Interviewer: The target is bacterial small ribosomal subunit protein bS18.

Target sequence: MTTSTTPPSTSAAPQKSRNQARRRLQDYFLQNKGVEIDFKNTELMRRFISPEGKILPGRRTGLSSKNQRKVTKAVKRARAIGLLPFTNHDA

Starting nanobody, numbered sequentially along the chain: QVQLQESGGGLVQAGGSLRLSCAASGRTDSLNNIGWYRQAPGKERELVATILKNGKTFYADSVRGRFTIARDNAKNTVYLQMNSLNPEDTAVYYCNANGYDRSTRRYLDYWGQGTQVTVSS

Computed backbone of the complex, before any changes:
Amino acid sequence: MTTSTTPPSTSAAPQKSRNQARRRLQDYFLQNKGVEIDFKNTELMRRFISPEGKILPGRRTGLSSKNQRKVTKAVKRARAIGLLPFTNHDA
Amino acid sequence: QVQLQESGGGLVQAGGSLRLSCAASGRTDSLNNIGWYRQAPGKERELVATILKNGKTFYADSVRGRFTIARDNAKNTVYLQMNSLNPEDTAVYYCNANGYDRSTRRYLDYWGQGTQVTVSS
């Protein structure tokens, strides 16, 4: 008697694609066209920083990969020139 | 832990001048910069000017050459001298200070209550 006992997986391959679509729907800069990623706008940059000063990962920000990289660069630039405080988390 | 108190707002005719003050009290040693944002009706809050602990200043392009930010360290007070005012400068002006407290490892962000600046033509 030959039987397959492998149960069906609920963590199938398309989960990566669904997460990417969800992230794009939540991207702040896609929802708010006309707002630029500007390192001088520290109030905006702080939306993407934890209370402890850690730059939030893309899963938490909901930003596209392109916008996440732009925000990360802008935050690091603001810290380097003194507009935002430097912390240990991302140095 | 830090309180910010703005003063010096009011009504002024176009072309006139006004000086805002932001007095900081409390534990100010962890602050990195103190500055000003403004918000006009129906618009997003925008950076106007800020001054860093080392004395370096930054200005929004719309106010460069007309506004000057300065700090009196003895009084823990930051001043914004606003010259050549025009009606587009009408807004609520908020003092903002940010910093990082190394003992608690937390970002600090403080805001004043805001002061109204109205420029009439």
């Amino acid at each position: 008697m030959t039987t397959s006992t492998t149960p069906p997986s609920t963590s199938a391959a398309p989960q990566k694609s669904r997460n990417q679509a969800r992230r794009r729907l939540q991207d702040y800069f896609l929802q708010n066209k006309g707002v630029e990623i500007d390192f001088k706008n520290t109030e905006l940059m702080r939306r993407f920083i934890s209370p402890e000063g850690k730059i939030l990962p893309g899963r938490r920000t909901g930003l596209s990969s392109k916008n996440q990289r732009k925000v990360t660069k802008a935050v690091k630039r603001a810290r380097a020139i003194g507009l935002l405080p430097f912390t240990n988390h991302d140095a | 832990q830090v309180q910010l108190q703005e003063s010096g707002g009011g009504l002024v005719q176009a072309g006139g001048s006004l000086r805002l003050s932001c007095a900081a009290s409390g534990r100010t040693d962890s602050l990195n910069n103190i500055g000003w944002y403004r918000q006009a009706p129906g618009k997003e809050r925008e950076l106007v000017a800020t001054i860093l602990k080392n004395g370096k200043t930054f200005y929004a392009d719309s106010v460069r050459g007309r506004f000057t930010i300065a700090r009196d360290n003895a009084k823990n007070t930051v001043y914004l001298q606003m010259n050549s005012l025009n009606p587009e400068d009408t807004a609520v002006y908020y003092c903002n200070a940010n910093g990082y407290d190394r003992s608690t490892r937390r970002y600090l962000d403080y805001w004043g209550q805001g002061t109204q600046v109205t420029v009439s033509s």

Designer: All structures and outcomes here are computed, with each verdict resting on a prediction model's score for the interface and not on an experiment.

Interviewer: What does Asn98→Tyr + Gly99→Ala + Tyr107→Phe + Asp109→Glu do in the binder's CDR3?

Designer: It gives a poorer predicted binder than the start, with no reliable placement on the target. Tyr107 loses the hydroxyl that presumably makes its hydrogen bonds to target Arg79 and the Pro85 backbone, and the acid pairing with target Arg46 lengthens. No single change can be blamed.

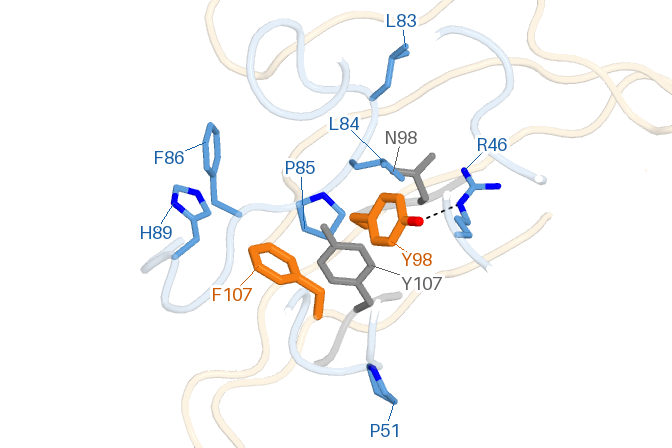
Tyr107→Phe and Asn98→Tyr, with old side chains gray, new ones orange, and target residues, including Arg46, Leu83 and Pro85, blue. The close-ups each come from a single predicted structure, whose polar contacts are dashed; the text goes by what most predictions agree on, which may be fewer bonds.

Interviewer: And Arg105→Tyr + Arg106→Ala + Tyr107→Arg, in the same loop?

Designer: This is inferior to the start by the score, and its pose is uncertain. Alanine cannot keep Arg106's salt bridge to target Glu52, and position 107 turns positive where tyrosine lies against target Arg46, Ile49 and Pro85. Either could hurt.

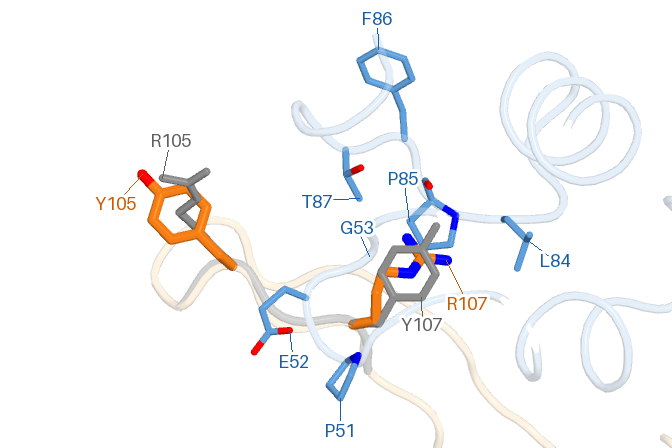
Tyr107→Arg and Arg105→Tyr, laid onto the earlier pose near target Pro51, Glu52 and Pro85.

Interviewer: How about Asn33→Met + Phe58→Met + Asp109→Glu, one change in each CDR?

Designer: The variant is a poorer predicted binder, so the start remains the incumbent. Methionine offers neither Asn33's amide near the target Leu83 backbone nor Phe58's ring against target Ile81 and Leu83. Without a dependable pose, I can only suspect those losses.

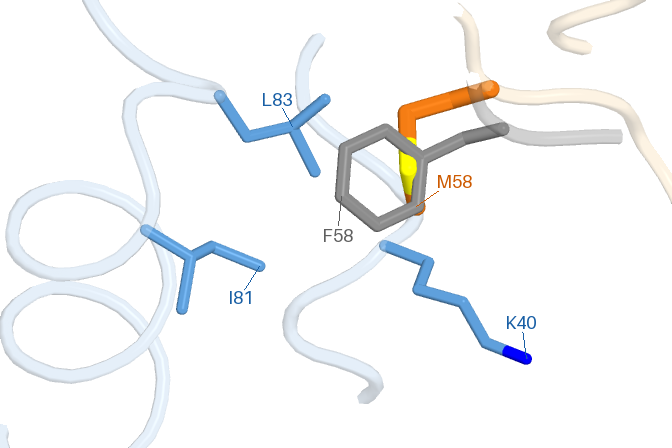
Phe58→Met beside target Lys40, Ile81 and Leu83.

Interviewer: What happens with Tyr107→Leu alone?

Designer: It is a better predicted binder and becomes the incumbent. Leucine gives up the hydrogen bonds to target Arg79 and Pro85, but still meets target Arg46, Ile49, Gly53 and Pro85 and keeps the backbone-to-backbone bond with target Pro51. This largely nonpolar patch seems to suit a smaller aliphatic side chain.

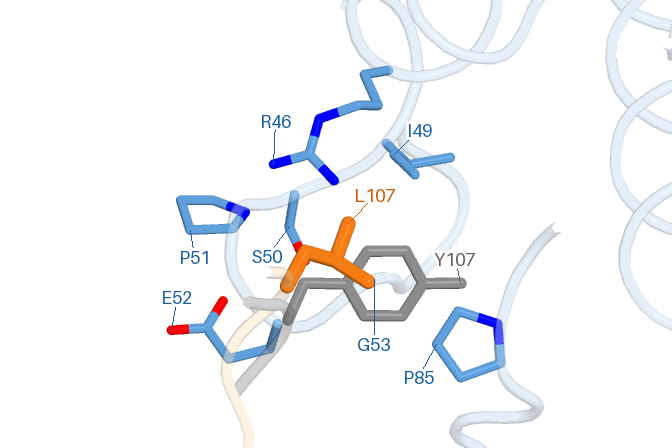
Tyr107→Leu among target Arg46, Ile49, Pro51 and Pro85.

Interviewer: And Asp109→Phe, two residues along?

Designer: That is superior by the score and is carried forward. In the incumbent, Asp109 touches target Arg46 but no longer forms a salt bridge. Phenylalanine keeps the contact, and an aromatic face can sit favorably against arginine. That may outweigh losing the salt bridge between binder Arg45 and target Glu43.

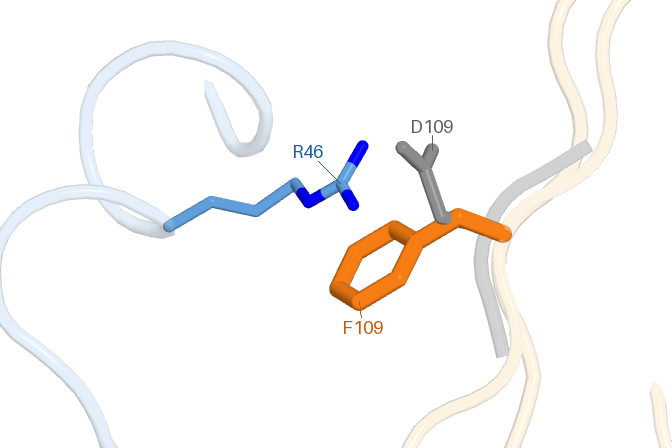
Asp109→Phe beside target Arg46.

Interviewer: What about Leu52→Thr + Phe58→Ser + Tyr100→Trp?

Designer: It is a far poorer predicted binder. In CDR2, Leu52 covers target Gly82 and Leu83, and Phe58 covers target Phe39, Lys40 and Ile81, whereas their small polar replacements only graze the surface. Trp100 adds contact with target His89, apparently too little to offset the lost hydrophobic cover.

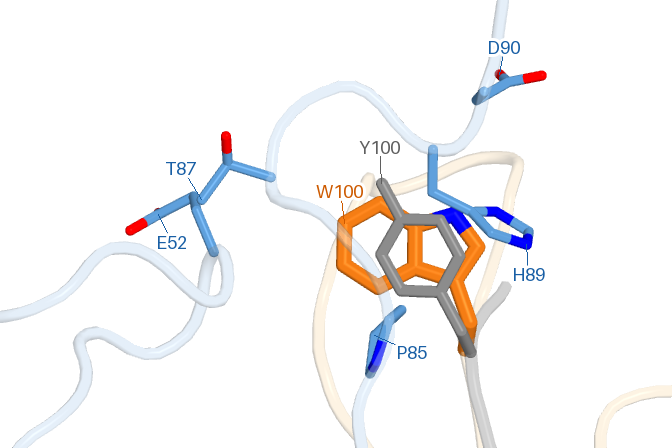
Tyr100→Trp near target Pro85, Thr87 and His89.

Interviewer: How does Phe58→Met + Tyr59→Val + Phe109→Tyr fare?

Designer: By the score it is inferior to the incumbent. Met58 keeps the ring's partners and adds target Leu83, Tyr109 adds target Glu43, and Val59 loses only a faint contact with target Lys40. The contacts do not explain the decline.

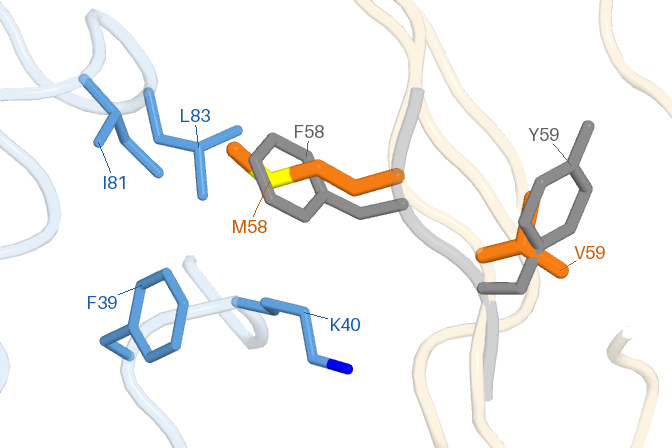
Phe58→Met and Tyr59→Val near target Phe39, Lys40, Ile81 and Leu83.

Interviewer: And Tyr100→Leu by itself, in CDR3?

Designer: The result is a poorer predicted binder. Leucine still rests on target Pro85, but the pose shifts. Binder Asn32 and Asn33 gain hydrogen bonds to the target Gly82 backbone, while framework Tyr37 loses those to target Asn41 and the Thr42 backbone, possibly an unfavorable trade.

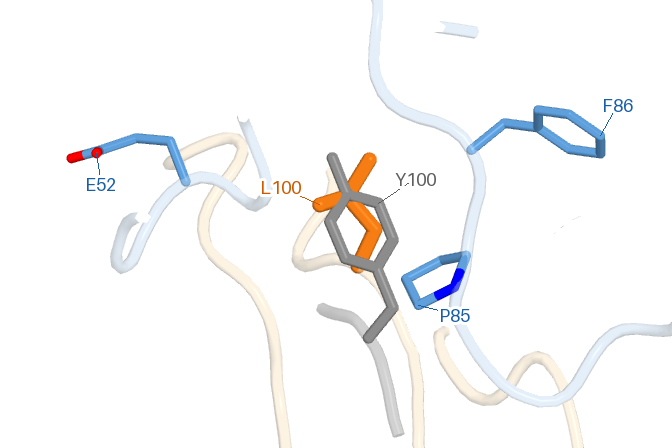
Tyr100→Leu near target Glu52, Pro85 and Phe86.

Interviewer: What does Asn33→Ser + Leu52→Thr + Tyr100→Leu give?

Designer: A better predicted binder, and the new incumbent. The pose shifts, with Ser33 in CDR1 hydrogen bonding to the target Gly82 backbone and Leu100 reaching target Thr87 as well as Pro85. Thr52 makes little contact, and binder Tyr37 again loses hydrogen bonds. Since Leu100 alone is unfavorable, one or both smaller residues at 33 and 52 probably accommodate the shift.

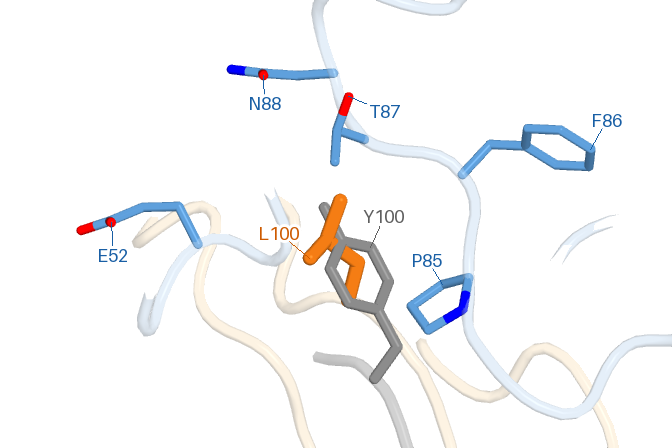
Tyr100→Leu near target Pro85, Thr87 and Asn88.

Interviewer: What about Leu107→Phe?

Designer: It is inferior by the score, so leucine stays. The ring keeps leucine's contacts and adds target Arg46 and Leu84, while binder Phe109 loses its contact with that Leu84. The two rings may compete for room, and the result echoes the earlier preference for leucine over tyrosine.

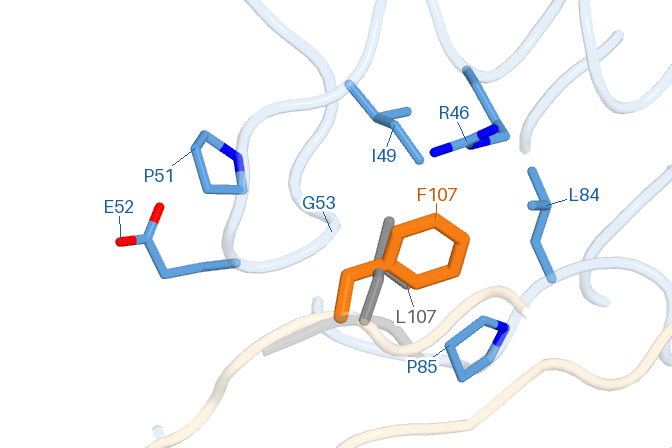
Leu107→Phe among target Arg46, Ile49, Leu84 and Pro85.

Interviewer: And Ser33→Asn + Phe58→Pro + Leu100→Ile?

Designer: This one is a poorer predicted binder. Asn33 keeps the bond to the target Gly82 backbone, but Pro58 loses target Phe39 and Lys40, and Ile100 loses target Thr87. Thinner coverage at both sites is a plausible cause.

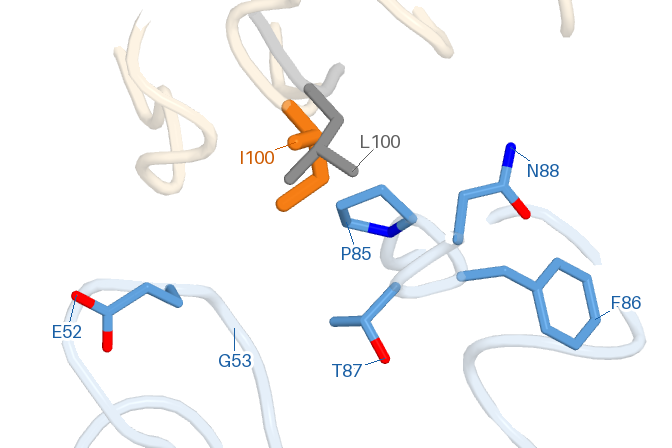
Leu100→Ile near target Gly53, Pro85 and Thr87.

Interviewer: How does Leu31→Phe + Thr50→Met + Thr57→Ser compare?

Designer: It is superior by the score, and all three are kept. Only position 50, in CDR2, steadily touches the target, at Leu83, where nonpolar methionine may suit better than threonine. The pose shifts, and binder Asn32 and Ser33 gain hydrogen bonds to the target Leu83 backbone. Methionine's own share is not isolated.

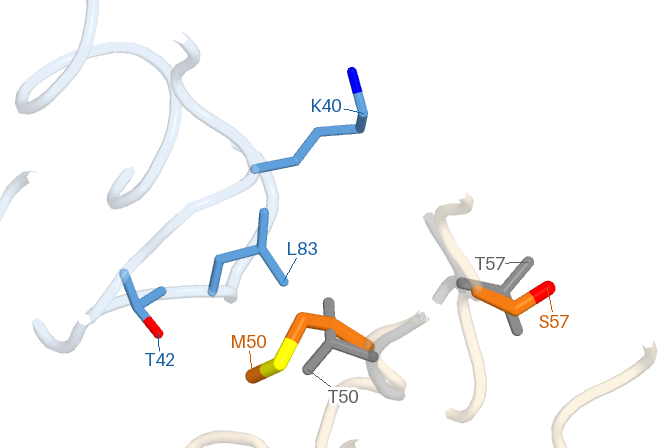
Thr50→Met and Thr57→Ser near target Lys40, Thr42 and Leu83, with the old binder laid onto the new pose.

Interviewer: What does Asn98→Thr do in CDR3?

Designer: It makes a far poorer predicted binder. Threonine keeps the hydrogen bond to the target Leu83 backbone, but binder Asn32 loses its own bond there, and binder Asn96 lets go of target Glu43. I infer that the shorter, branched side chain disturbs the surrounding polar network.

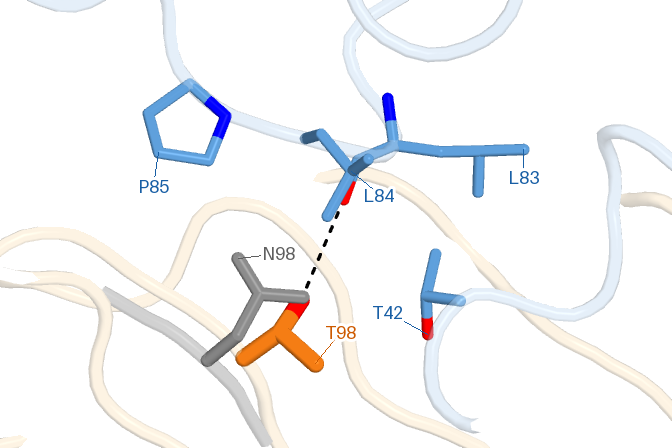
Asn98→Thr beside target Thr42, Leu83, Leu84 and Pro85.

Interviewer: And Thr52→Ser + Asn96→Trp + Phe109→Met?

Designer: By the score, it is far inferior. Trp96 trades a hydrogen bond with target Glu43 for contact with target Thr42 and Leu83. Ser52 loses steady contact with target Gly82 and Leu83, and Met109 misses target Leu84. The cost could be spread across all three.

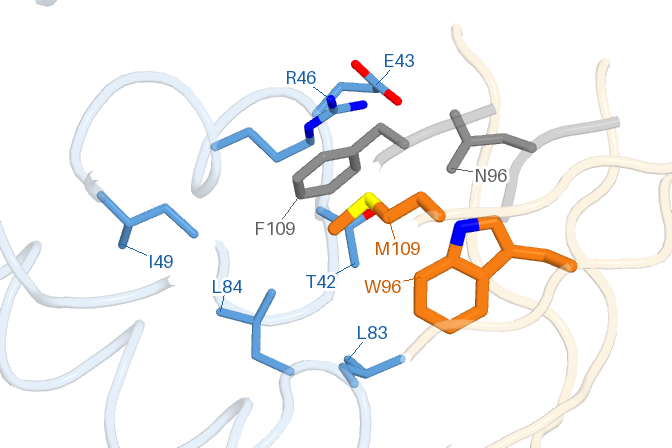
Phe109→Met and Asn96→Trp near target Thr42, Glu43, Arg46 and Leu83.

Interviewer: What about Asn96→Trp + Asn98→Ile + Leu107→Glu?

Designer: That is a much poorer predicted binder, with no trustworthy pose. It removes the amides serving target Glu43 and the Leu83 backbone, and puts a charge where leucine lies against target Gly53 and Pro85. Each is a plausible mismatch.

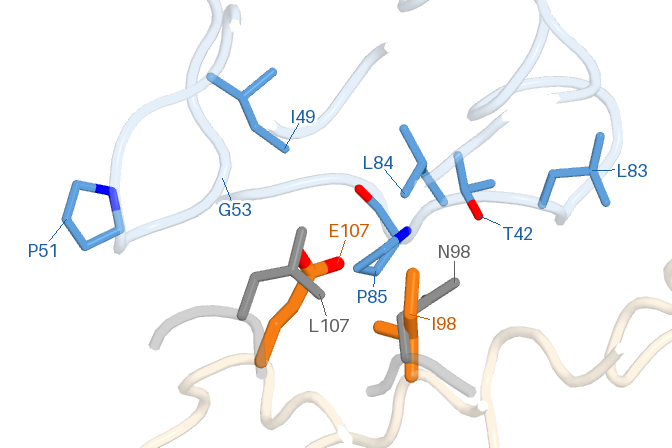
Leu107→Glu and Asn98→Ile, laid onto the earlier pose near target Pro51, Leu83 and Pro85.

Interviewer: How does Tyr59→Leu + Asn96→Ser + Arg105→Glu turn out?

Designer: Far inferior by the score. Glu105 gains a hydrogen bond to target Asn88, but Ser96 loses target Glu43 and Leu59 makes no steady contact. The pose shifts, and binder Asn32 and Ser33 lose their bonds to the target Leu83 backbone. The new bond seems poor compensation.

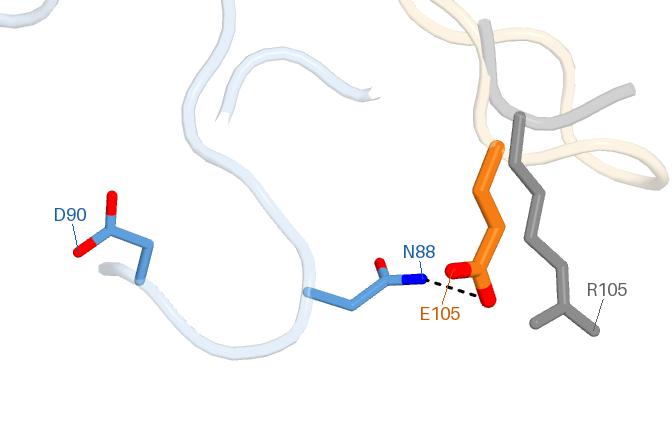
Arg105→Glu near target Asn88 and Asp90.

Interviewer: And Ser33→Gly + Phe58→Ile + Phe109→Ile?

Designer: The variant is a far poorer predicted binder. Gly33 loses the bond to the target Leu83 backbone, Ile58 retains only target Ile81, and Ile109 only target Arg46. Isoleucine is hydrophobic, but it apparently cannot span the surfaces these rings cover.

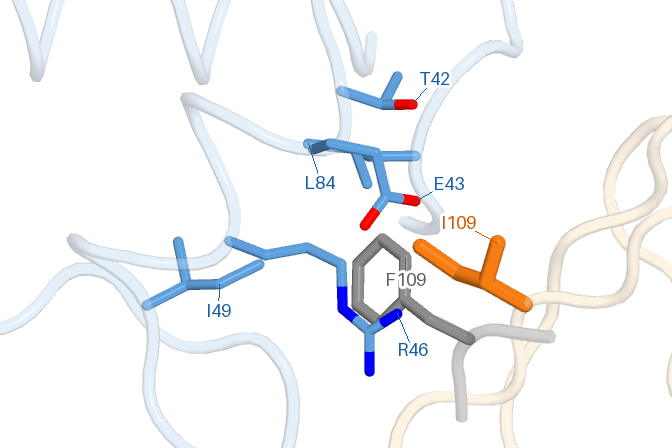
Phe109→Ile near target Thr42, Arg46 and Leu84.

Interviewer: What comes of Asn54→Ser + Tyr59→Ala + Gly99→Ala + Thr104→Arg?

Designer: It is superior by the score and becomes the incumbent. Position 59 only brushes target Lys40 before and after, and the other three, in CDR2 and CDR3, have no steady target contact. Binder Asn32 even loses hydrogen bonds to the target backbone, so the contacts leave this gain unexplained.

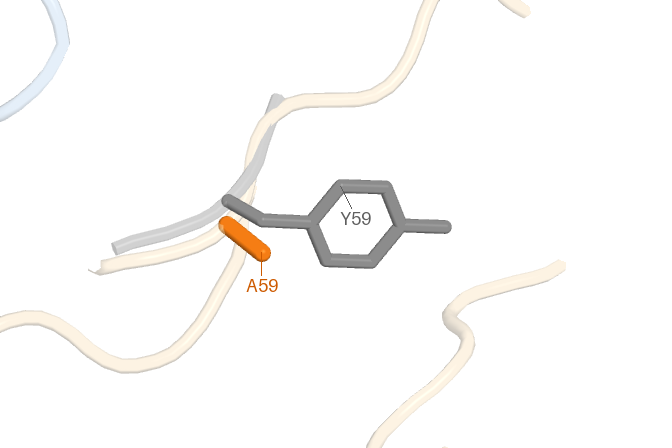
Tyr59→Ala, with no target residue close enough to be drawn.

Interviewer: And Thr52→Ala + Phe58→Gly + Arg105→Phe?

Designer: It is a far poorer predicted binder and cannot be placed with confidence. Glycine removes the ring spanning target Phe39, Lys40, Ile81 and Leu83, a likely cost. However, Thr52's contacts with target Gly82 and Leu83, and Arg105's with target His89, are also at stake.

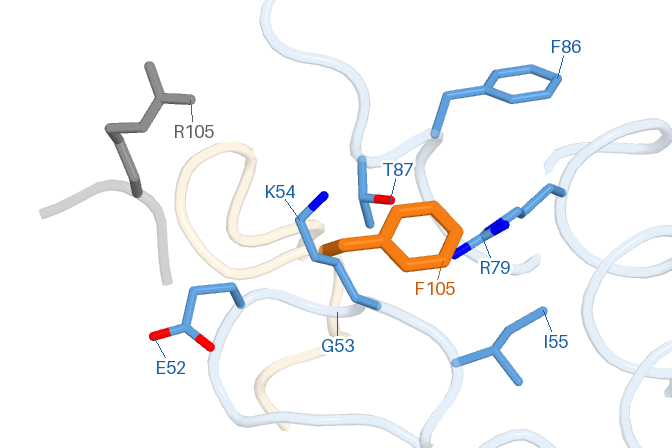
Arg105→Phe, laid onto the earlier pose near target Glu52, Arg79 and Phe86.

Interviewer: Which design is best overall?

Designer: The incumbent, carrying Leu31→Phe + Asn33→Ser + Thr50→Met + Leu52→Thr + Asn54→Ser + Thr57→Ser + Tyr59→Ala + Gly99→Ala + Tyr100→Leu + Thr104→Arg + Tyr107→Leu + Asp109→Phe. It is a far better predicted binder than the start, with a confidently modelled interface.

Its sequence: QVQLQESGGGLVQAGGSLRLSCAASGRTDSFNSIGWYRQAPGKERELVAMITKSGKSFAADSVRGRFTIARDNAKNTVYLQMNSLNPEDTAVYYCNANALDRSRRRLLFYWGQGTQVTVSS

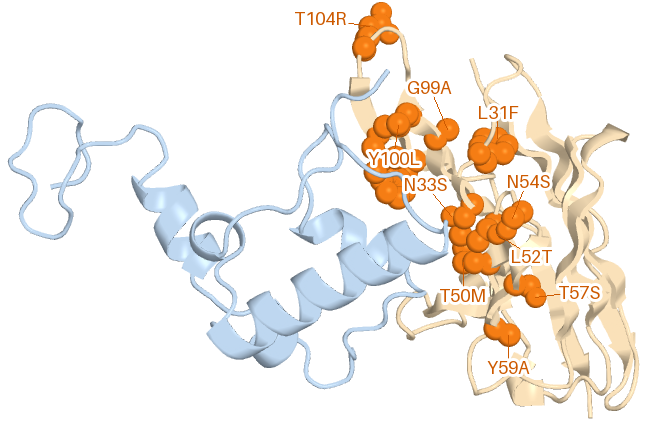
The whole final complex, with the target pale blue, the binder pale orange and side chains that differ from the start as orange spheres.

Interviewer: What does this target want from a binder?

Designer: The predictions favor well-fitted hydrophobic cover. The clearest evidence, from single changes, is for leucine at binder position 107, against target Gly53 and Pro85, and phenylalanine at 109, across target Thr42, Arg46 and Leu84. Binder Phe58 spans target Phe39, Lys40, Ile81 and Leu83, and every variant replacing it scores lower, though always with other changes. Binder Met50 and Thr52 by target Leu83, and binder Leu100 on target Pro85, are favored within their combinations.

They also favor compact hydrogen-bonding side chains: binder Ser33 and Asn98 for the target Leu83 backbone, and binder Asn96 for target Glu43. Framework Tyr37 adds bonds to target Asn41 through Glu43.

They argue against aromatic residues at binder position 107 and threonine at 98. Less directly, they discourage a charge at 107, giving up the rings at 58 and 109, and replacing Asn96 with something much larger or smaller.